# Antibody Fv designs against a DUF503 domain-containing protein from Chloroflexota

Target sequence: MVVSVCKIEILLYSRSLKEKRRVIKSLLAQIRSRKNVSAAEVGLQDKFDFSIVGLSSVSDNRKVSESIIDQTIRVIENSKFEFEIIKIEREVALGI

Starting Fv, numbered sequentially along each chain: VH: DVQLKQSGPGLVQPSQSLSITCTVSGFSYTRKVTHWVRQSPGKGLEWLGVILSRGSTNYNAAFISRLTISKDNSKSQVFFKMNSLQANDTGIYYCGRNAGRAFIGYWGQGTSVTVSS VL: DIQMTQTTSSLSASLGDRVTISCRASQDVYNLLNWYQQKPDGTVKLLIYYIKNLASGVPSRFSGSGSGTDYSLTISNLEQEDIATYFCQQFQNGQYTFGGGTKLEIK

The two are predicted to dock like this:
Amino acid sequence: MVVSVCKIEILLYSRSLKEKRRVIKSLLAQIRSRKNVSAAEVGLQDKFDFSIVGLSSVSDNRKVSESIIDQTIRVIENSKFEFEIIKIEREVALGI
Amino acid sequence: DVQLKQSGPGLVQPSQSLSITCTVSGFSYTRKVTHWVRQSPGKGLEWLGVILSRGSTNYNAAFISRLTISKDNSKSQVFFKMNSLQANDTGIYYCGRNAGRAFIGYWGQGTSVTVSS
Amino acid sequence: DIQMTQTTSSLSASLGDRVTISCRASQDVYNLLNWYQQKPDGTVKLLIYYIKNLASGVPSRFSGSGSGTDYSLTISNLEQEDIATYFCQQFQNGQYTFGGGTKLEIK
Repeated sequence: MVVSVCKIEILLYSRSLKEKRRVIKSLLAQIRSRKNVSAAEVGLQDKFDFSIVGLSSVSDNRKVSESIIDQTIRVIENSKFEFEIIKIEREVALGI
Repeated sequence: DVQLKQSGPGLVQPSQSLSITCTVSGFSYTRKVTHWVRQSPGKGLEWLGVILSRGSTNYNAAFISRLTISKDNSKSQVFFKMNSLQANDTGIYYCGRNAGRAFIGYWGQGTSVTVSS
Repeated sequence: DIQMTQTTSSLSASLGDRVTISCRASQDVYNLLNWYQQKPDGTVKLLIYYIKNLASGVPSRFSGSGSGTDYSLTISNLEQEDIATYFCQQFQNGQYTFGGGTKLEIK
């Protein structure tokens, strides 16, 4: 079993938590509509102009799980929502 | 190569309006976010506001009552207008674009503005 | 509001010196600490982004470091063209905030 994980730090131009939550919910819904990827906001939930989004993909093949993360990052990069990606950190957990 | 060219008058009388046009060339990033920053003798660098790719704006609260930022994407131009200038508005005004990150990667040459009678 | 403090407003050094410019934030800036160089003619360019990453075309004698609230910019071999004012900057709460600047001169 292979799990690829990714942490994406996002700068938003939101001016309130309500505005941020609307953007993040829409982004997460877009990501979650894709096969074999899980996504959640994993940090900076109390900041209206930042978010940390976590992704994971489980597969029996490292190349497949990494490819799913790559495709998801492209979806985020080409998203219509007003934000900028600040940092991307990713890792592959091998084992079980 | 990315270039930001600023045009507009450098001498403004008190209570009049300042208008600056920032023309951008060579920029390939699809999220076209433009910031405005000024430098004054007493306050250093001061962020004034931003216009986002879809036209939304966010202004520094100290300037929101007299500042308007707009754009014309077909001409690659961003427009800055500030009303009711006073002597303490004297300084250098810059437009800048991010490089897809949380910093200003490309700066205009600056417009020196003097508010005098 | 977050304050950015550069306690040294002016610094004199000799050609070839190692120079360090400090910046302190009133709060954690979450790695969003950038450095800008303003030449005497007023032109500004990005020097370093996100603490330590050199912007395109910036010489390797420039470096950045720090964490939390304390940050620094280092020039390892000062050259004549490095005469400028250096500003730190952060983004948080929908706003960009700049330090007061450190003017670097050759003595």

All structures and effects of sequence changes here are inferred from computational predictions, not measured.

## CDR-L3, CDR-H1 and CDR-H2

In the first round, VL Y96W moves predicted binding neither up nor down relative to the starting design. The tyrosine has no steady target contact, and the variant cannot be placed reliably enough to show what tryptophan does. The starting design remains the baseline.

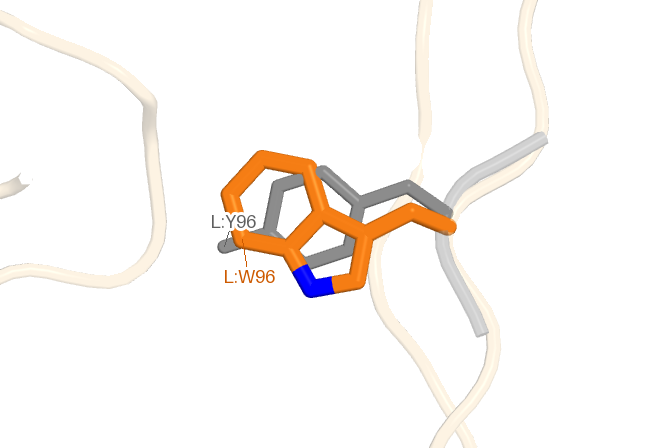
VL Y96W overlaid on the earlier pose, with the old side chain gray, the new one orange and no target residue (blue in other close-ups) near enough to draw. Dashes in these pictures mark polar contacts in a single prediction; only those that persist from model to model count as bonds in the text.

Pairing VH Y29I with VH S53T leaves predicted affinity essentially unaltered. Neither residue at VH 29 holds a contact. Threonine at VH 53 retains a hydroxyl and the hydrogen bond to target E82, adding another through its backbone, while VL F91 loses its packing against target L11. Neither change is kept.

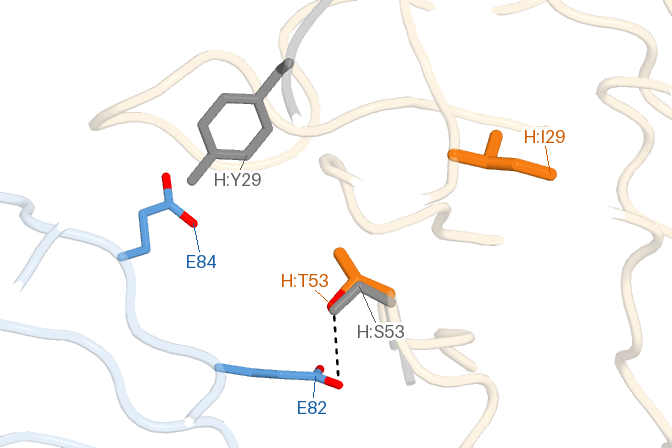
VH S53T and VH Y29I with target E82 and E84.

The model suggests that VH V33A with VH L52F hinders recognition of the target. In the baseline, both positions rest against target Y13, and VH L52 also meets target E82. Shrinking one side chain and enlarging the other may spoil that fit, but the variant's pose is uncertain and neither change is tested alone. Both are dropped.

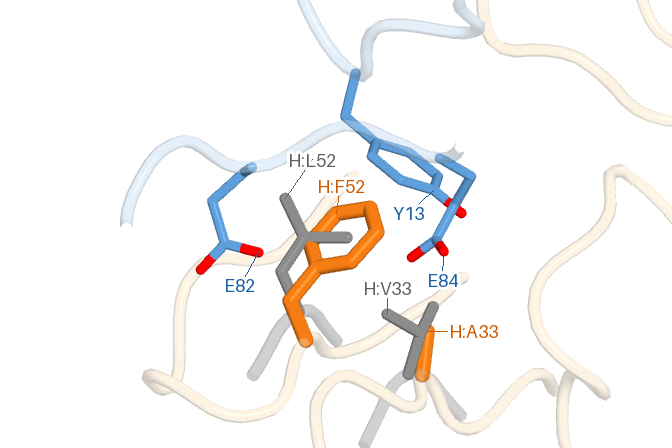
VH L52F and VH V33A overlaid on the earlier pose, with target Y13, E82 and E84.

After VL F91I, the binder is predicted to bind tighter. Isoleucine lies against target L11 just as phenylalanine does, but new hydrogen bonds appear elsewhere, from VH N58 to the backbone of target Y13 and from VL N93 to target K47. The smaller hydrophobic side chain may let the loops settle closer. This becomes the baseline.

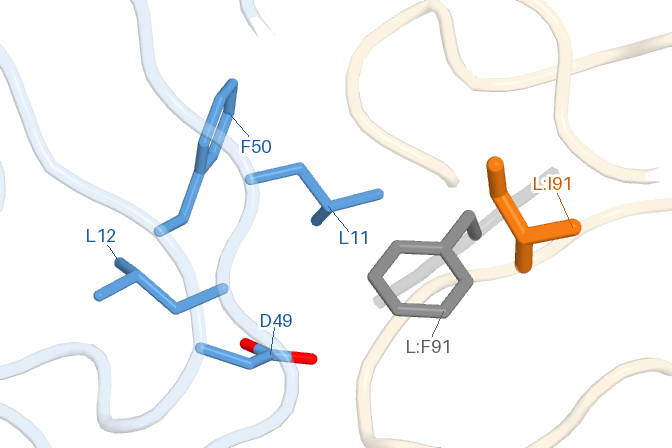
VL F91I with target L11, L12, D49 and F50.

## Around target Y13 and F50

Once VH N58R is introduced, the modelled interaction strengthens greatly. Asparagine hydrogen-bonds to target R15 and the backbone of target Y13. Arginine keeps the backbone bond, lies against both residues and reaches target E19 to form a salt bridge. That charge pair plausibly outweighs the repulsion from R15, and the change joins the baseline.

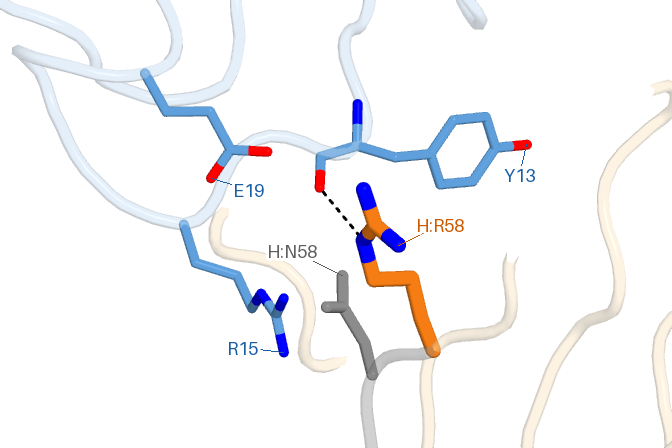
VH N58R with target Y13, R15 and E19.

With VH S56T and VL L32M together, computed binding stays about level. Serine and threonine alike only graze target E82. Methionine preserves leucine's contacts with target F50 and I86 and extends to target E9, but VL Y30 and VL I91 each lose a packing contact. The gains and losses may cancel, and the baseline stands.

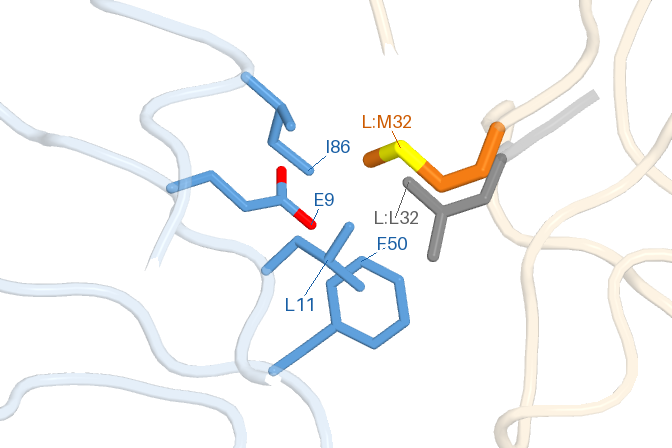
VL L32M with target E9, L11, F50 and I86.

Predicted affinity improves with VH H35K and VL G94N. Where histidine only brushes target Y13, lysine forms a salt bridge with target E84. At VL 94, glycine's backbone bond to target D49 gives way to an asparagine that sits against Y13 and hydrogen-bonds to the backbone of target S14. VH G55 and VH S56 also gain backbone bonds to target E82. Either change could be responsible, and both are carried forward.

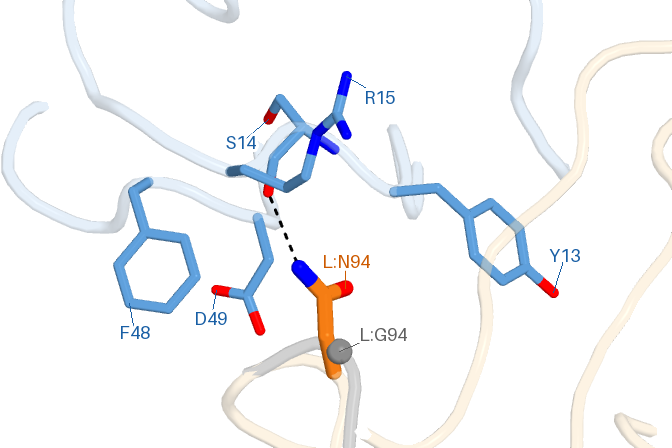
VL G94N with target Y13, S14, R15, F48 and D49.

## VH 31 and the target backbone

In the next round, the model suggests that VH R31L severely hinders recognition. Arginine hydrogen-bonds to the backbone of target E77, S79, F81 and F83, at the end of a helix and in the following loop. Leucine has no side-chain donors and makes no steady contact, and the backbone bonds from VH G55 and VH S56 to target E82 also disappear. Arginine stays.

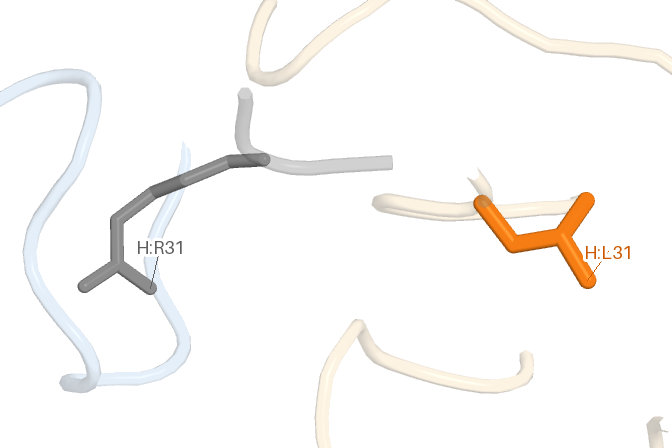
VH R31L with the old binder overlaid on the new pose and no target residue near enough to draw.

After VH R31H, the binder is expected to bind far more loosely. Histidine can donate hydrogen bonds, yet it holds none of arginine's contacts, and VH G55 again lets go of target E82. Polarity alone thus seems insufficient: the site probably needs arginine's reach and multiple donors. The baseline is unchanged.

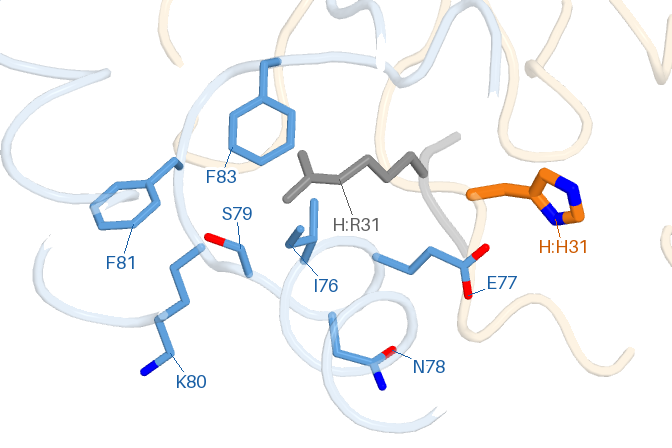
VH R31H with the target stretch from I76 to F83.

## The loops facing target Y13, K47 and E82

When VL Y96W is introduced on the current baseline, the predicted interaction persists much as it is. Tyrosine now rests against target Y13, and tryptophan does the same. Either aromatic ring appears adequate, and tyrosine is retained.

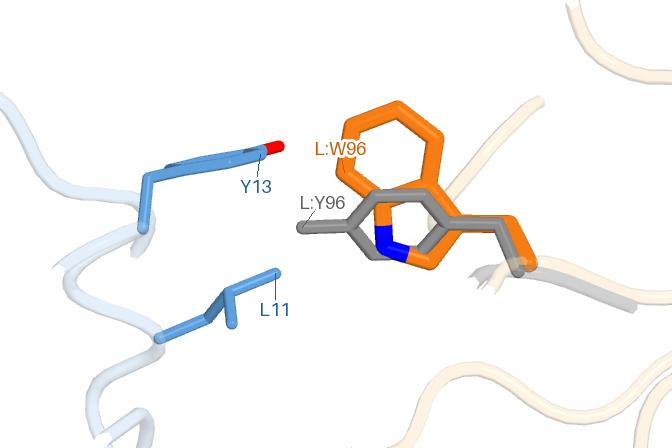
VL Y96W with target L11 and Y13.

Per the model, VH S56Y moves binding downward. Serine grips target E82 through both its backbone and its hydroxyl. Tyrosine keeps the backbone bond and the packing, but its hydroxyl bonds to target E19 instead. Since threonine is tolerated in an earlier pairing, a small hydroxyl side chain may suit this spot better than a large ring. The change is dropped.

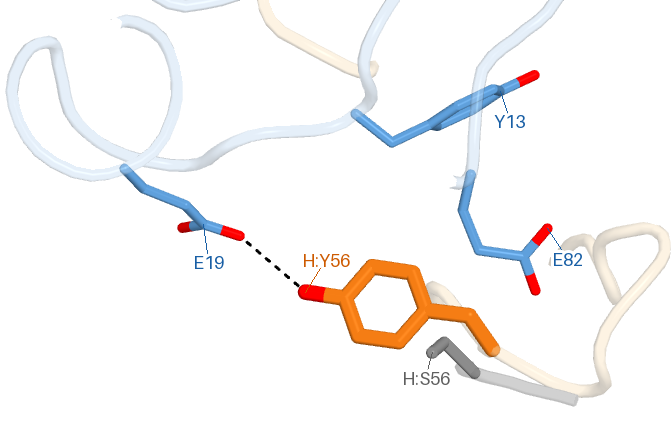
VH S56Y with target Y13, E19 and E82.

Predicted affinity is about the same with VH S53D. Aspartate loses serine's side-chain hydrogen bond to target E82 but keeps the backbone one, while VH R31 gains a bond to target S79. An acid beside a glutamate might be expected to cost more, so the backbone may be what matters here. Serine stays.

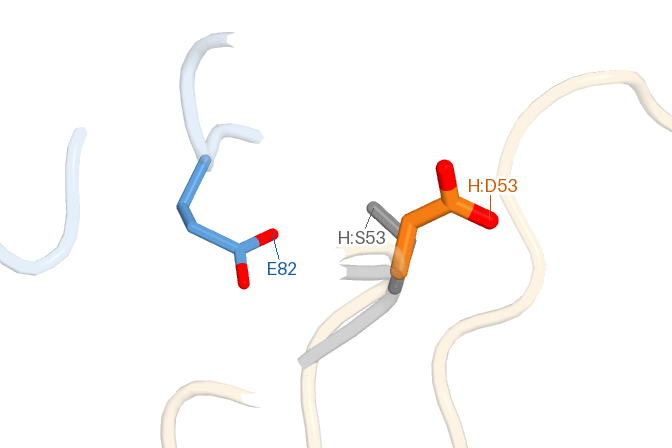
VH S53D with target E82.

The model suggests that VL Q92V with VL Y96W has little effect on recognition. Valine gives up glutamine's hydrogen bond to target K47 but still lies against target F50, and tryptophan again takes over the contact with target Y13. The K47 bond therefore looks dispensable. Neither change is adopted.

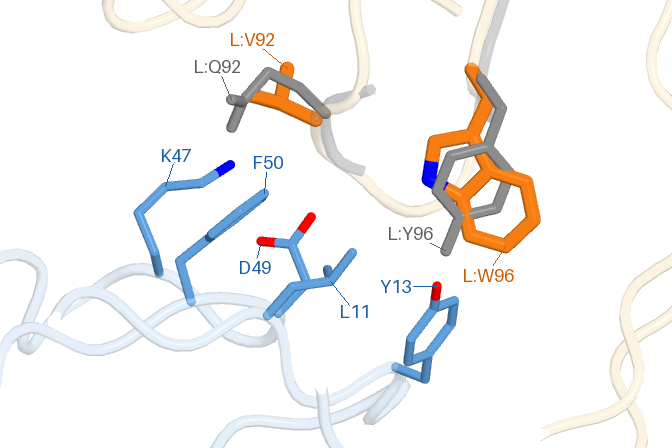
VL Q92V and VL Y96W with target L11, Y13, K47, D49 and F50.

## The edges near target K87 and E19

After VL N31I, the binder is predicted to bind more loosely. Asparagine has no steady contact, whereas isoleucine leans on target K87. Other contacts shift: VL Y30 leaves target K47 for E9 and F50, and both VH V50 and VL N94 lose target Y13. That rearrangement may cost more than the new contact gives, and the baseline holds.

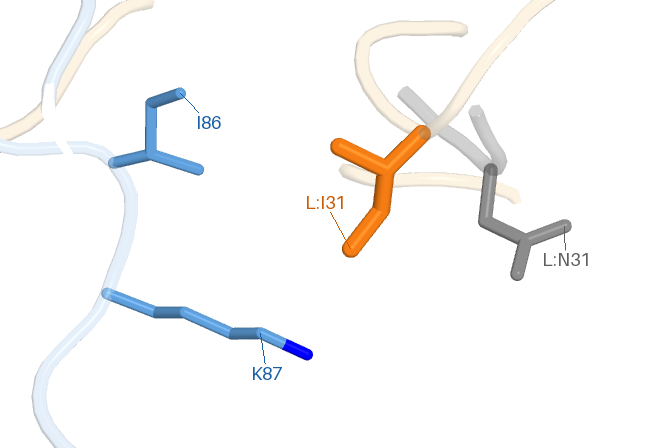
VL N31I with target I86 and K87.

Once VH R58W is introduced, the modelled interaction weakens. Tryptophan still lies against target Y13 and R15 and removes the like-charge pairing, but it loses the Y13 backbone bond and the salt bridge to target E19. Asparagine also lacks that bridge and fares worse than arginine, which points to the charge pair as important. Arginine is kept.

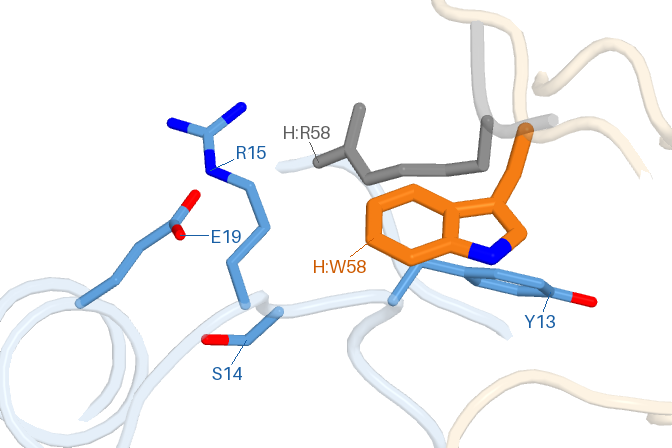
VH R58W with target Y13, S14, R15 and E19.

## The interface as a whole

The best design carries VH H35K, VH N58R, VL F91I and VL G94N. It has a confidently modelled interface and is predicted to bind far better than the starting Fv.

Final sequence: VH: DVQLKQSGPGLVQPSQSLSITCTVSGFSYTRKVTKWVRQSPGKGLEWLGVILSRGSTRYNAAFISRLTISKDNSKSQVFFKMNSLQANDTGIYYCGRNAGRAFIGYWGQGTSVTVSS VL: DIQMTQTTSSLSASLGDRVTISCRASQDVYNLLNWYQQKPDGTVKLLIYYIKNLASGVPSRFSGSGSGTDYSLTISNLEQEDIATYFCQQIQNNQYTFGGGTKLEIK

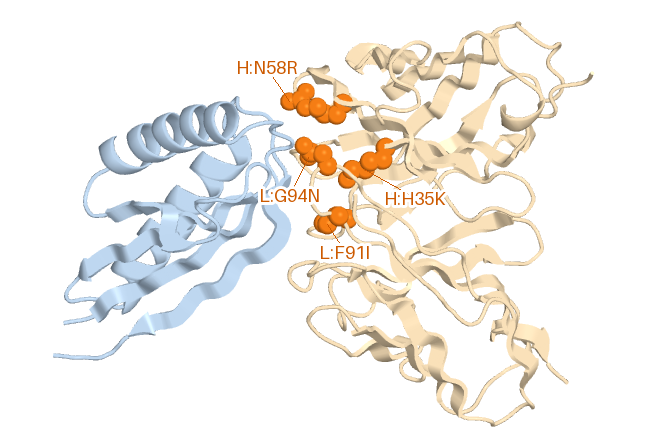
The final complex, with the target pale blue, the binder pale orange and side chains that differ from the start as orange spheres.

The predictions favor arginine at VH 31, bonding to the target backbone between E77 and F83, and at VH 58, reaching target E19. They also favor VH K35 opposite target E84 together with VL N94 beside target Y13 and S14, though only as a pair.

Target E82 is held by backbone bonds from VH 53 to 56, with a small side chain preferred at VH 56. Target Y13 is surrounded by hydrophobic and aromatic groups, including VH V50, VH L52 and either tyrosine or tryptophan at VL 96. Beside target L11 and F50, isoleucine is favored over phenylalanine at VL 91.

The predictions argue against replacing either key arginine, placing tyrosine at VH 56 or isoleucine at VL 31, and combining VH V33A with VH L52F.